# Editing a nanobody against a Methanobrevibacter protein

The target is a formylmethanofuran dehydrogenase subunit E domain-containing protein from Methanobrevibacter.

Target sequence: MIKKFEDVTKFHGHECPGSAIGYKAAKIAAEKLNINPSEDEEIVAIVENDSCAVDSIQVVLSCTFGKGNLIFNDYGKGVYTIINRKENKAIRLSMKESFNPMKINPEFGSLKEKERNSSINNEEKKLLSKVTSEICNYIINMPDDEIFSIEEVKIDIPEKANIYKSIVCDKCGELTSEHRLKKYGKERVCIPCYESLKNK

Starting nanobody, numbered sequentially along the chain: EVQLVESGGGLVQPGGSLRLSCAASGFTFRYNSMSWVRQAPGKGLEWIGRITVLGDTDYNPSLKSLVTISRDNSKNTLYLQMNSLRAEDTATYYCARGRSSNSDDFDIWGQGTTVTVSS

Computed backbone of the complex, before any changes:
Amino acid sequence: MIKKFEDVTKFHGHECPGSAIGYKAAKIAAEKLNINPSEDEEIVAIVENDSCAVDSIQVVLSCTFGKGNLIFNDYGKGVYTIINRKENKAIRLSMKESFNPMKINPEFGSLKEKERNSSINNEEKKLLSKVTSEICNYIINMPDDEIFSIEEVKIDIPEKANIYKSIVCDKCGELTSEHRLKKYGKERVCIPCYESLKNK
Amino acid sequence: EVQLVESGGGLVQPGGSLRLSCAASGFTFRYNSMSWVRQAPGKGLEWIGRITVLGDTDYNPSLKSLVTISRDNSKNTLYLQMNSLRAEDTATYYCARGRSSNSDDFDIWGQGTTVTVSS
Repeated sequence: MIKKFEDVTKFHGHECPGSAIGYKAAKIAAEKLNINPSEDEEIVAIVENDSCAVDSIQVVLSCTFGKGNLIFNDYGKGVYTIINRKENKAIRLSMKESFNPMKINPEFGSLKEKERNSSINNEEKKLLSKVTSEICNYIINMPDDEIFSIEEVKIDIPEKANIYKSIVCDKCGELTSEHRLKKYGKERVCIPCYESLKNK
Repeated sequence: EVQLVESGGGLVQPGGSLRLSCAASGFTFRYNSMSWVRQAPGKGLEWIGRITVLGDTDYNPSLKSLVTISRDNSKNTLYLQMNSLRAEDTATYYCARGRSSNSDDFDIWGQGTTVTVSS
């Protein structure tokens, strides 16, 4: 069963256009990939940015950083790729240049600027909340192809992560997953300690 | 029930102008992209253009200089302004609601309004 946008806002803490965009992306992917909630661990999301949209992907598709089925590529791109491993199908959603949610209500930009500068009053905060909700409703309800370019793609995804035991870093003593330790002479050290030792 | 009702058709002389309206009901008009399509007597359907949710327009290149599509979300109404009309523009004109996954798919059509361009 697909979560509602309200479940995303409860998780995220407030409404924002980014979370509505991510909710839309997740819904499109769930529909096109025939995602079954009982098989959530077979779904992988690749997100190319760290915006509010990512919270929506995590809530709706159960693709999370901790489960290892949310992959973050830090490119700053409005691109979301969803893979159903079981069906060997993937869909890539890329935000269109023509999509500009600021056109829905021009007051959004000026109110956000006031909020950023700490010059927003209580009446304007209430208006911003109303305008934000309006923009989210447009995003959720408008046509898929006015927001995203949508294409089926082929992507190879590594198997699920192995379980590694933790052992101490020889320099700082902090527990570190053994596959992340680096050799420095006869010692095995965590990456921060390795970089410190390498740079003297 | 979902409805699209065109109006404003009729007889017009060559070189004239005409504005067609399409009243929408039974769905949330402002969340939908809308199109105009026409059919000349004995001919197939000819797409005229589209207006998106955000108000961007896209036109059939052969008609672009003759037509303007606009919308008024407060009145749930789609408009087609036609100028410099010619006899070949004689047709039944339809409004249609687009589909979210394919801009060429239309799931709701109006009954049409007939425009006749004749001297």

All structures and binding changes here come from computation, and none has been measured.

## Design 1: Thr52Val

What does Thr52Val do to binding?

Prediction: It enhances binding. In the binder's CDR2 loop, valine rests against target Glu146 just as threonine does. It swaps a hydroxyl for a methyl, but the unchanged contact leaves the gain unexplained. This becomes the current lead.

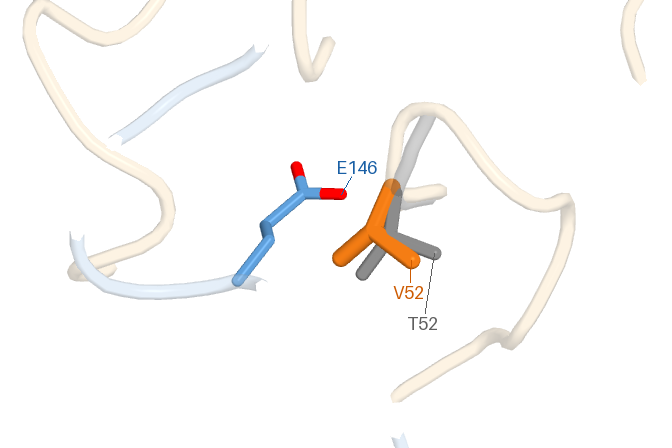
Thr52Val beside target Glu146, with the old side chain gray, the new one orange and target residues blue. Throughout, dashed lines are the polar contacts of just the one model drawn; the text goes by what most predictions agree on, which may be fewer bonds.

## Design 2: Val53Ile

Could Val53Ile weaken the interaction?

Prediction: Yes, it likely weakens it greatly. Val53 in CDR2 nestles against target Tyr138, Met142, Pro143 and Glu146, with a backbone hydrogen bond to Glu146. The variant has no reliable bound pose, suggesting little room for an extra carbon. Valine stays.

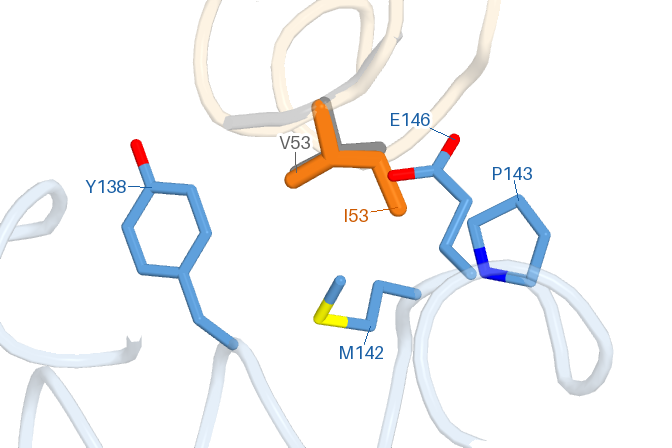
Val53Ile overlaid on the earlier pose, near target Tyr138, Met142, Pro143 and Glu146.

## Design 3: Ser101Thr

Might the Ser101Thr variant bind more poorly?

Prediction: No, binding should be similar. Ser101 in CDR3 hydrogen-bonds to target Asp145 and touches Glu146. Threonine retains the hydroxyl and these contacts, and also reaches target Pro143 without evident benefit. The edit is not kept.

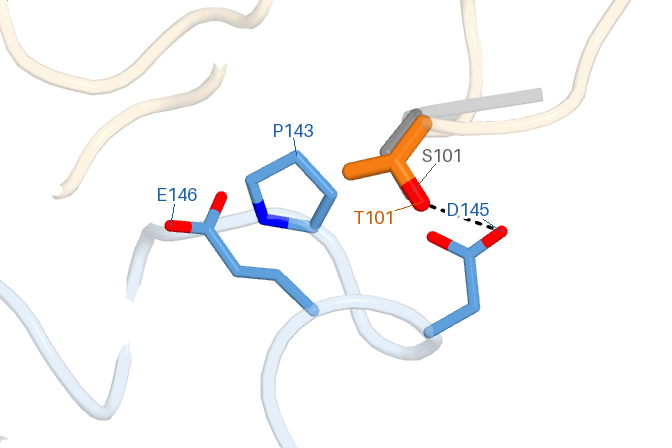
Ser101Thr beside target Pro143, Asp145 and Glu146.

## Design 4: Val53Trp and Ser100Tyr

Do Val53Trp and Ser100Tyr make the binder stickier?

Prediction: No, far less sticky. Large rings replace the compact CDR2 valine and a CDR3 serine that hydrogen-bonds to target Asp145, and no convincing complex emerges. Crowding is plausible at either position. Both edits are dropped.

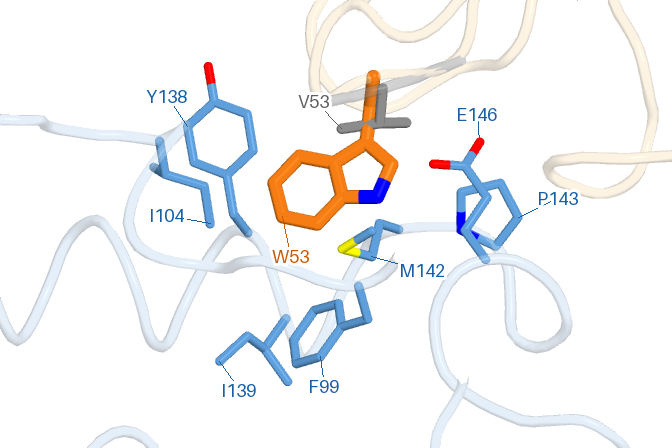
Val53Trp overlaid on the earlier pose, among target residues including Phe99, Ile104, Tyr138 and Met142.

## Design 5: Val52Arg and Ser101Arg

Is the variant with Val52Arg and Ser101Arg better, worse or tied?

Prediction: Better. Binder Arg52 still lies against target Glu146, where its positive charge may suit, although no salt bridge appears. Binder Arg101 leaves target Asp145 and Glu146 for a salt bridge with Glu31.

Other contacts shift too. Binder Ser100 gains a backbone-to-backbone hydrogen bond with target Asp144, binder Ser103 gains hydrogen bonds to target Asp145, and binder Val53 stops packing against target Glu146. Neither edit can take sole credit, and both enter the current lead.

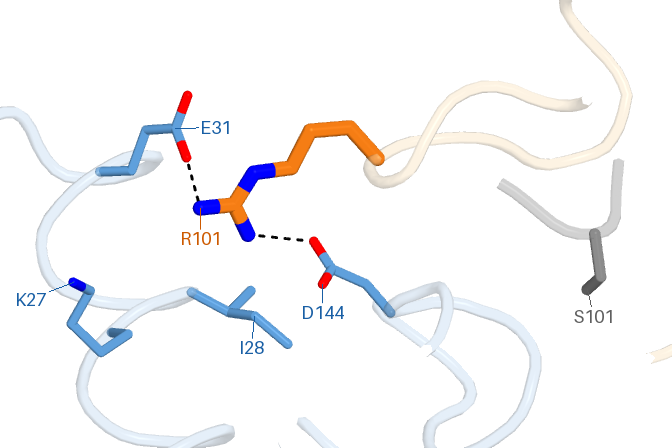
Ser101Arg near target Lys27, Ile28, Glu31 and Asp144, with the old binder overlaid on the new pose.

## Design 6: Arg101Thr

How does Arg101Thr affect binding?

Prediction: It improves binding. The CDR3 salt bridge to target Glu31 disappears, and threonine only grazes target Asp144. The contacts don't explain the gain, though a salt bridge may fail to repay the cost of immobilizing and dehydrating arginine. Thr101 joins the current lead.

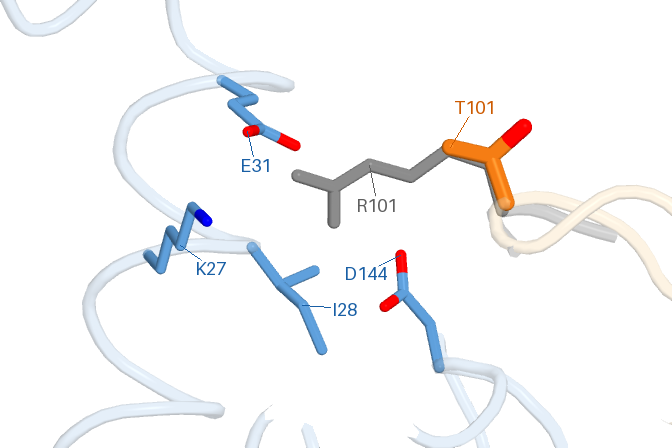
Arg101Thr with target Lys27, Ile28, Glu31 and Asp144.

## Design 7: Arg30Met and Arg52Thr

Could Arg30Met with Arg52Thr weaken the interaction?

Prediction: Yes, probably severely. Arg30 in CDR1 leans on target Tyr138, and Arg52 in CDR2 on target Glu146. Without them, the binder cannot be placed reliably. Losing two positive charges near an acidic patch may matter, but the edits' effects cannot be separated. Both arginines stay.

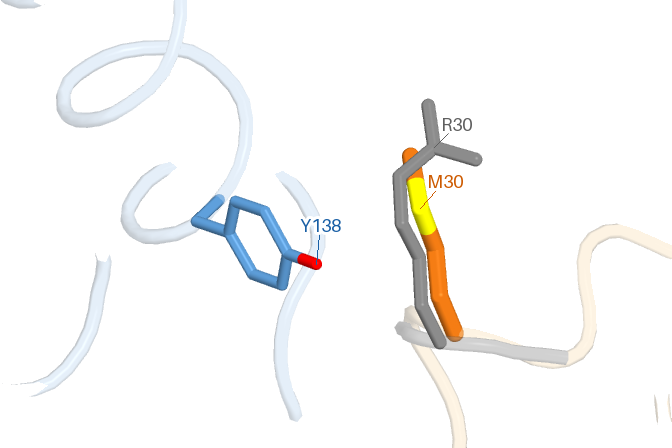
Arg30Met beside target Tyr138.

## Design 8: Arg30Lys

Should we expect poorer binding from Arg30Lys?

Prediction: No, it should be about the same. Lysine preserves the CDR1 contact with target Tyr138, suggesting that either long, positive side chain can serve against this ring. The current lead keeps arginine.

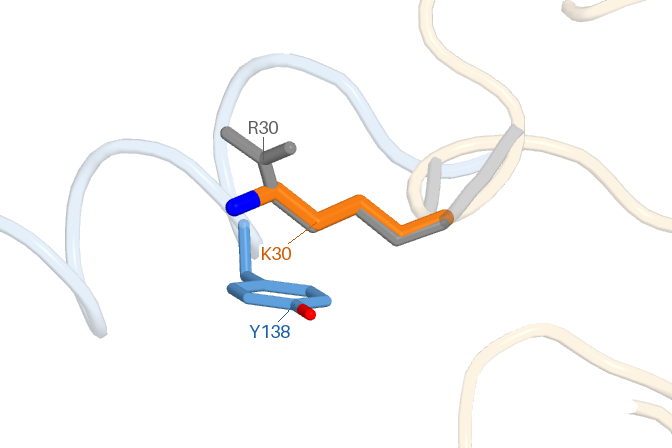
Arg30Lys beside target Tyr138.

## Design 9: Ser103Thr

Does Ser103Thr make the binder stickier?

Prediction: Yes, stickier. This CDR3 threonine keeps both of serine's hydrogen bonds to target Asp145 and adds packing against Pro143. Its extra methyl probably supplies nonpolar contact while leaving the polar ones intact. The edit is carried forward.

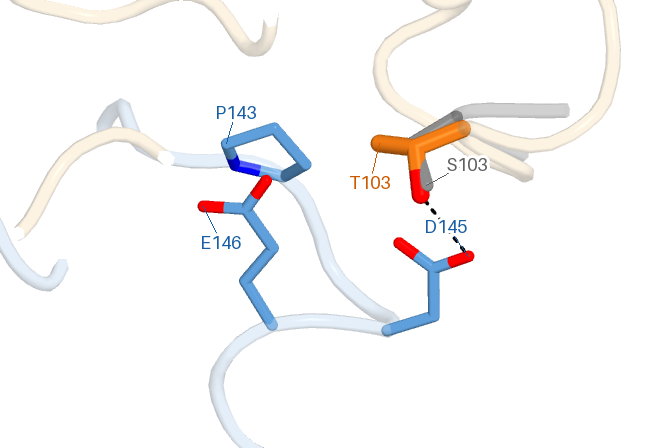
Ser103Thr with target Pro143, Asp145 and Glu146.

## Design 10: Val53His

Does Val53His come out better, worse or level?

Prediction: Much worse. Binder Val53 sits against the largely nonpolar target residues Tyr138, Met142 and Pro143. Histidine gives no dependable pose, perhaps because its ring is larger and more polar. The current lead stands.

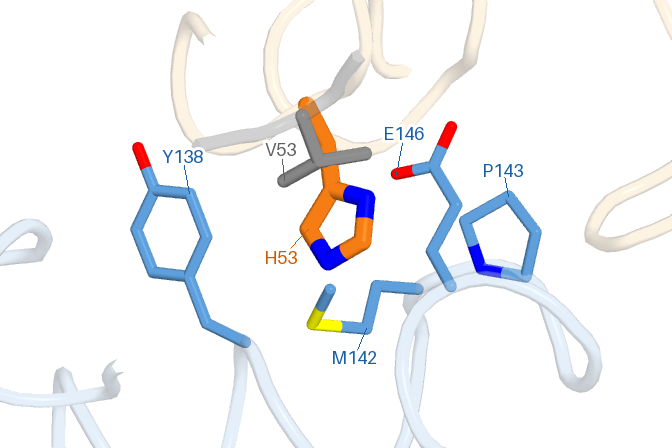
Val53His overlaid on the earlier pose, near target Tyr138, Met142, Pro143 and Glu146.

## Design 11: Asp104Gly

What happens to binding with Asp104Gly?

Prediction: It is greatly impaired. Asp104 in CDR3 only brushes target Asp145, and glycine makes no lasting contact. Yet binder Ser100 loses its backbone bond to target Asp144, and binder Thr103 loses its packing against target Pro143 and its backbone bond to Asp145. Binder Val53 regains packing against target Glu146, evidently too little to compensate. Flexible glycine may unsettle the loop, and aspartate is retained.

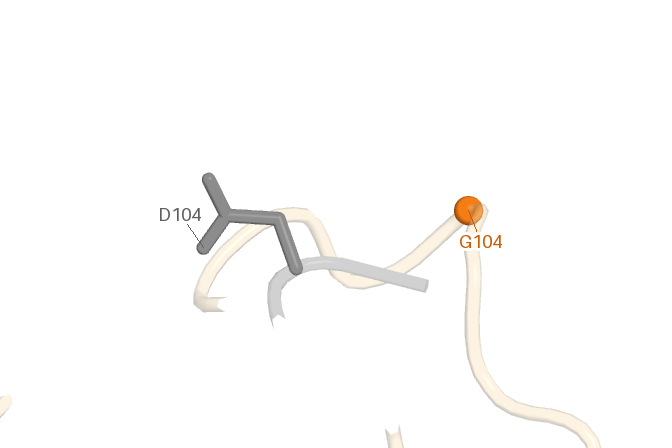
Asp104Gly with the old binder overlaid on the new pose and no target residue close enough to draw.

## Design 12: Tyr31Val

Could Tyr31Val loosen the interaction?

Prediction: Yes, likely by a lot. Tyr31 in CDR1 lies across the target helix residues Asn137, Tyr138 and Asn141. Valine is probably too short to cover them, and its bound pose is uncertain. Tyrosine stays.

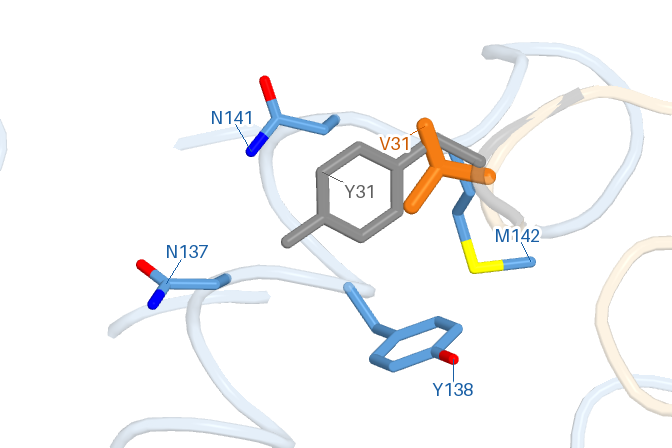
Tyr31Val overlaid on the earlier pose, near target Asn137, Tyr138, Asn141 and Met142.

## Design 13: Tyr31Trp

Might the Tyr31Trp variant bind less well?

Prediction: Yes, much poorer binding is expected. Tryptophan keeps contact with target Tyr138 and Asn141 but loses Asn137, while binder Val53 regains packing against target Glu146. An aromatic ring alone seems insufficient, so tyrosine's shape or hydroxyl may matter. The edit is discarded.

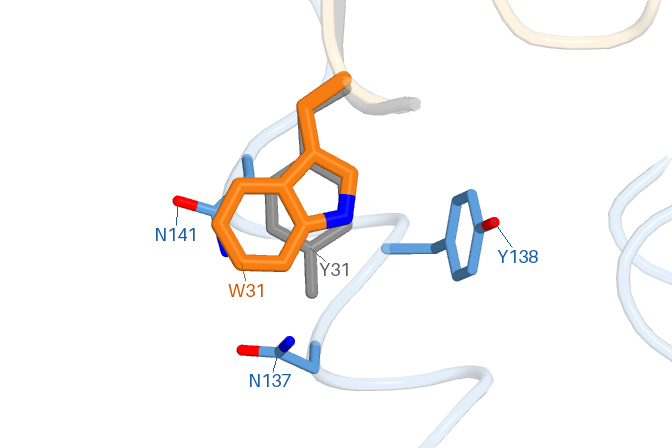
Tyr31Trp beside target Asn137, Tyr138 and Asn141.

## Design 14: Asp56Gly and Thr101Asp

Is the binder stickier with Asp56Gly and Thr101Asp?

Prediction: No, much less sticky. Asp56 in CDR2 only skims target Ser98 and Lys103, as Thr101 in CDR3 does target Asp144, yet the variant finds no credible pose. Glycine might loosen CDR2, or the new aspartate might repel the target's acidic stretch. Neither is kept.

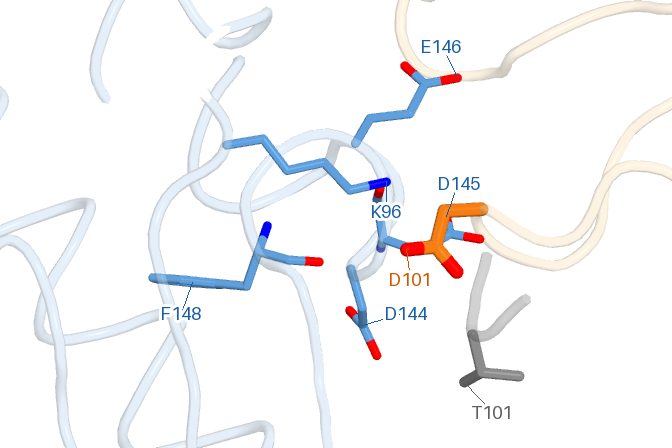
Thr101Asp overlaid on the earlier pose, near target Lys96, Asp144, Asp145, Glu146 and Phe148.

## Design 15: Asp56Lys and Arg99Lys

Is Asp56Lys plus Arg99Lys better, worse or a tie?

Prediction: Far worse. The modelled complex becomes unreliable. Binder Lys56 could repel target Lys103, while Arg99, which has no persistent target contact, might support its own CDR3 loop. The cause is unresolved, and the current lead is unchanged.

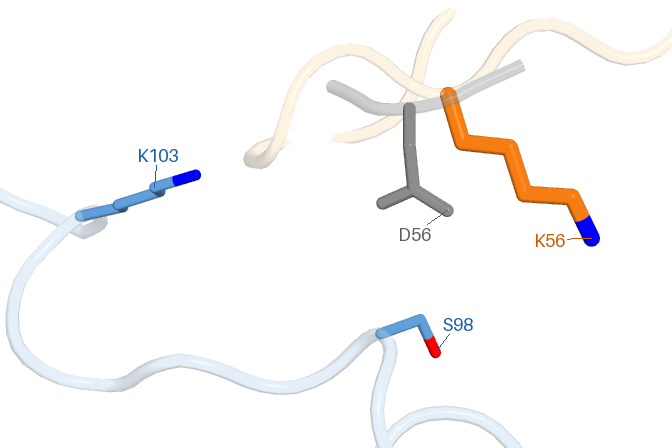
Asp56Lys near target Ser98 and Lys103.

## Design 16: Val53Ile

What does Val53Ile do to binding in the current lead?

Prediction: It sharply impairs binding. Valine here touches target Tyr138, Met142 and Pro143, and isoleucine again yields no trustworthy pose. The edits accepted since design 2 apparently make this spot no more tolerant. Valine remains.

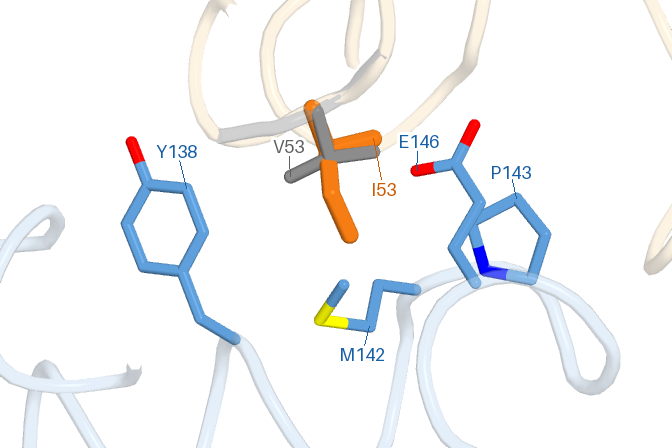
Val53Ile overlaid on the current lead's pose, near target Tyr138, Met142, Pro143 and Glu146.

## Design 17: Tyr31Arg

Could Tyr31Arg weaken the binder's hold?

Prediction: Yes, it should weaken it substantially. Arginine has reach, but presumably cannot reproduce the tyrosine ring's fit against target Asn137, Tyr138 and Asn141. No clear binding mode emerges, and the edit is dropped.

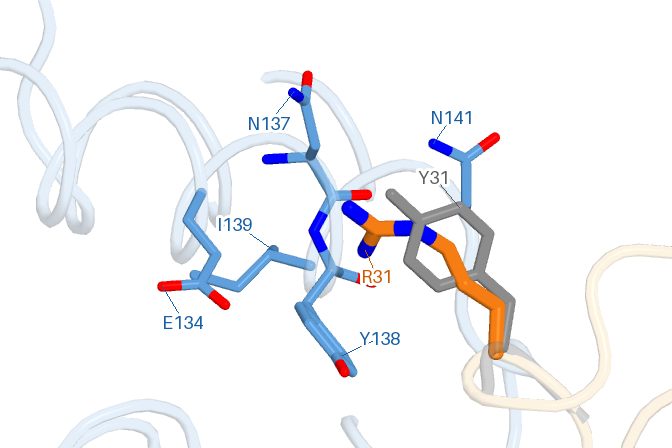
Tyr31Arg overlaid on the earlier pose, near target Glu134, Asn137, Tyr138 and Asn141.

## Design 18: Tyr31Trp and Arg52His

Might Tyr31Trp with Arg52His bind more poorly?

Prediction: Yes, far poorer binding is expected. The edits replace the binder's tyrosine on the target helix and its arginine against target Glu146, leaving the pose in doubt. Tyr31Trp is already costly alone, so histidine's share is unknown. Neither is adopted.

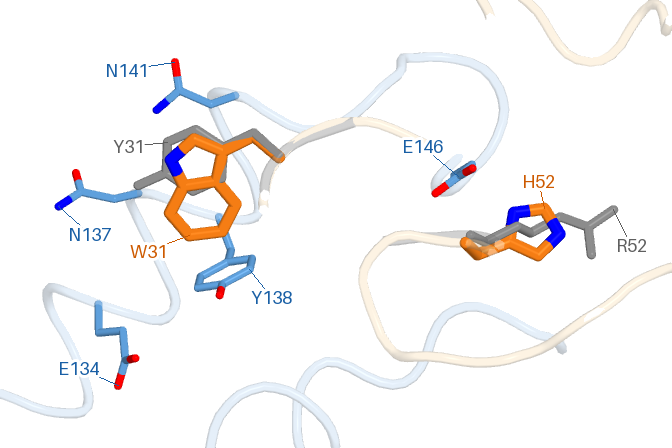
Tyr31Trp and Arg52His overlaid on the earlier pose, near target Asn137, Tyr138, Asn141 and Glu146.

## What this target wants

The best overall is design 9, carrying Thr52Arg, Ser101Thr and Ser103Thr. It is predicted to bind far better than the starting nanobody, with a confidently modelled interface.

Final sequence: EVQLVESGGGLVQPGGSLRLSCAASGFTFRYNSMSWVRQAPGKGLEWIGRIRVLGDTDYNPSLKSLVTISRDNSKNTLYLQMNSLRAEDTATYYCARGRSTNTDDFDIWGQGTTVTVSS

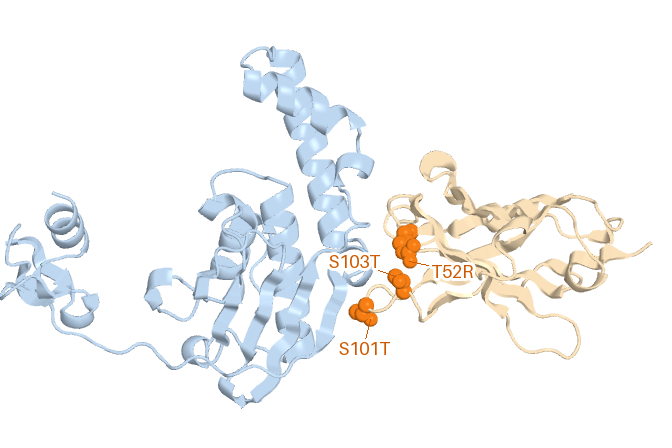
The final complex, with the target pale blue, the binder pale orange and side chains that differ from the start as orange spheres.

The predictions favor a closely fitted core: binder Tyr31 across target Asn137, Tyr138 and Asn141, and small, nonpolar binder Val53 against target Tyr138, Met142 and Pro143. Arginine or lysine at binder position 30 also meets target Tyr138. Two untested binder residues add contacts, with Leu54 against target Phe99, Asn100, Lys103, Ile104 and Met142, and Ser33 hydrogen-bonded to target Glu146.

Along the target's acidic stretch, they favor hydrogen bonds and packing. The binder's Ser100 backbone pairs with target Asp144, its Thr103 bonds to target Asp145 while touching Pro143, and its Arg52 rests on target Glu146. At binder position 101, threonine is preferred to a salt-bridging arginine.

The predictions argue against enlarging binder Val53, replacing Tyr31 or putting glycine at 104, where a residue with almost no target contact appears to support its neighbors. Paired edits also suggest caution about removing both Arg30 and Arg52, or changing Asp56 together with position 99 or 101.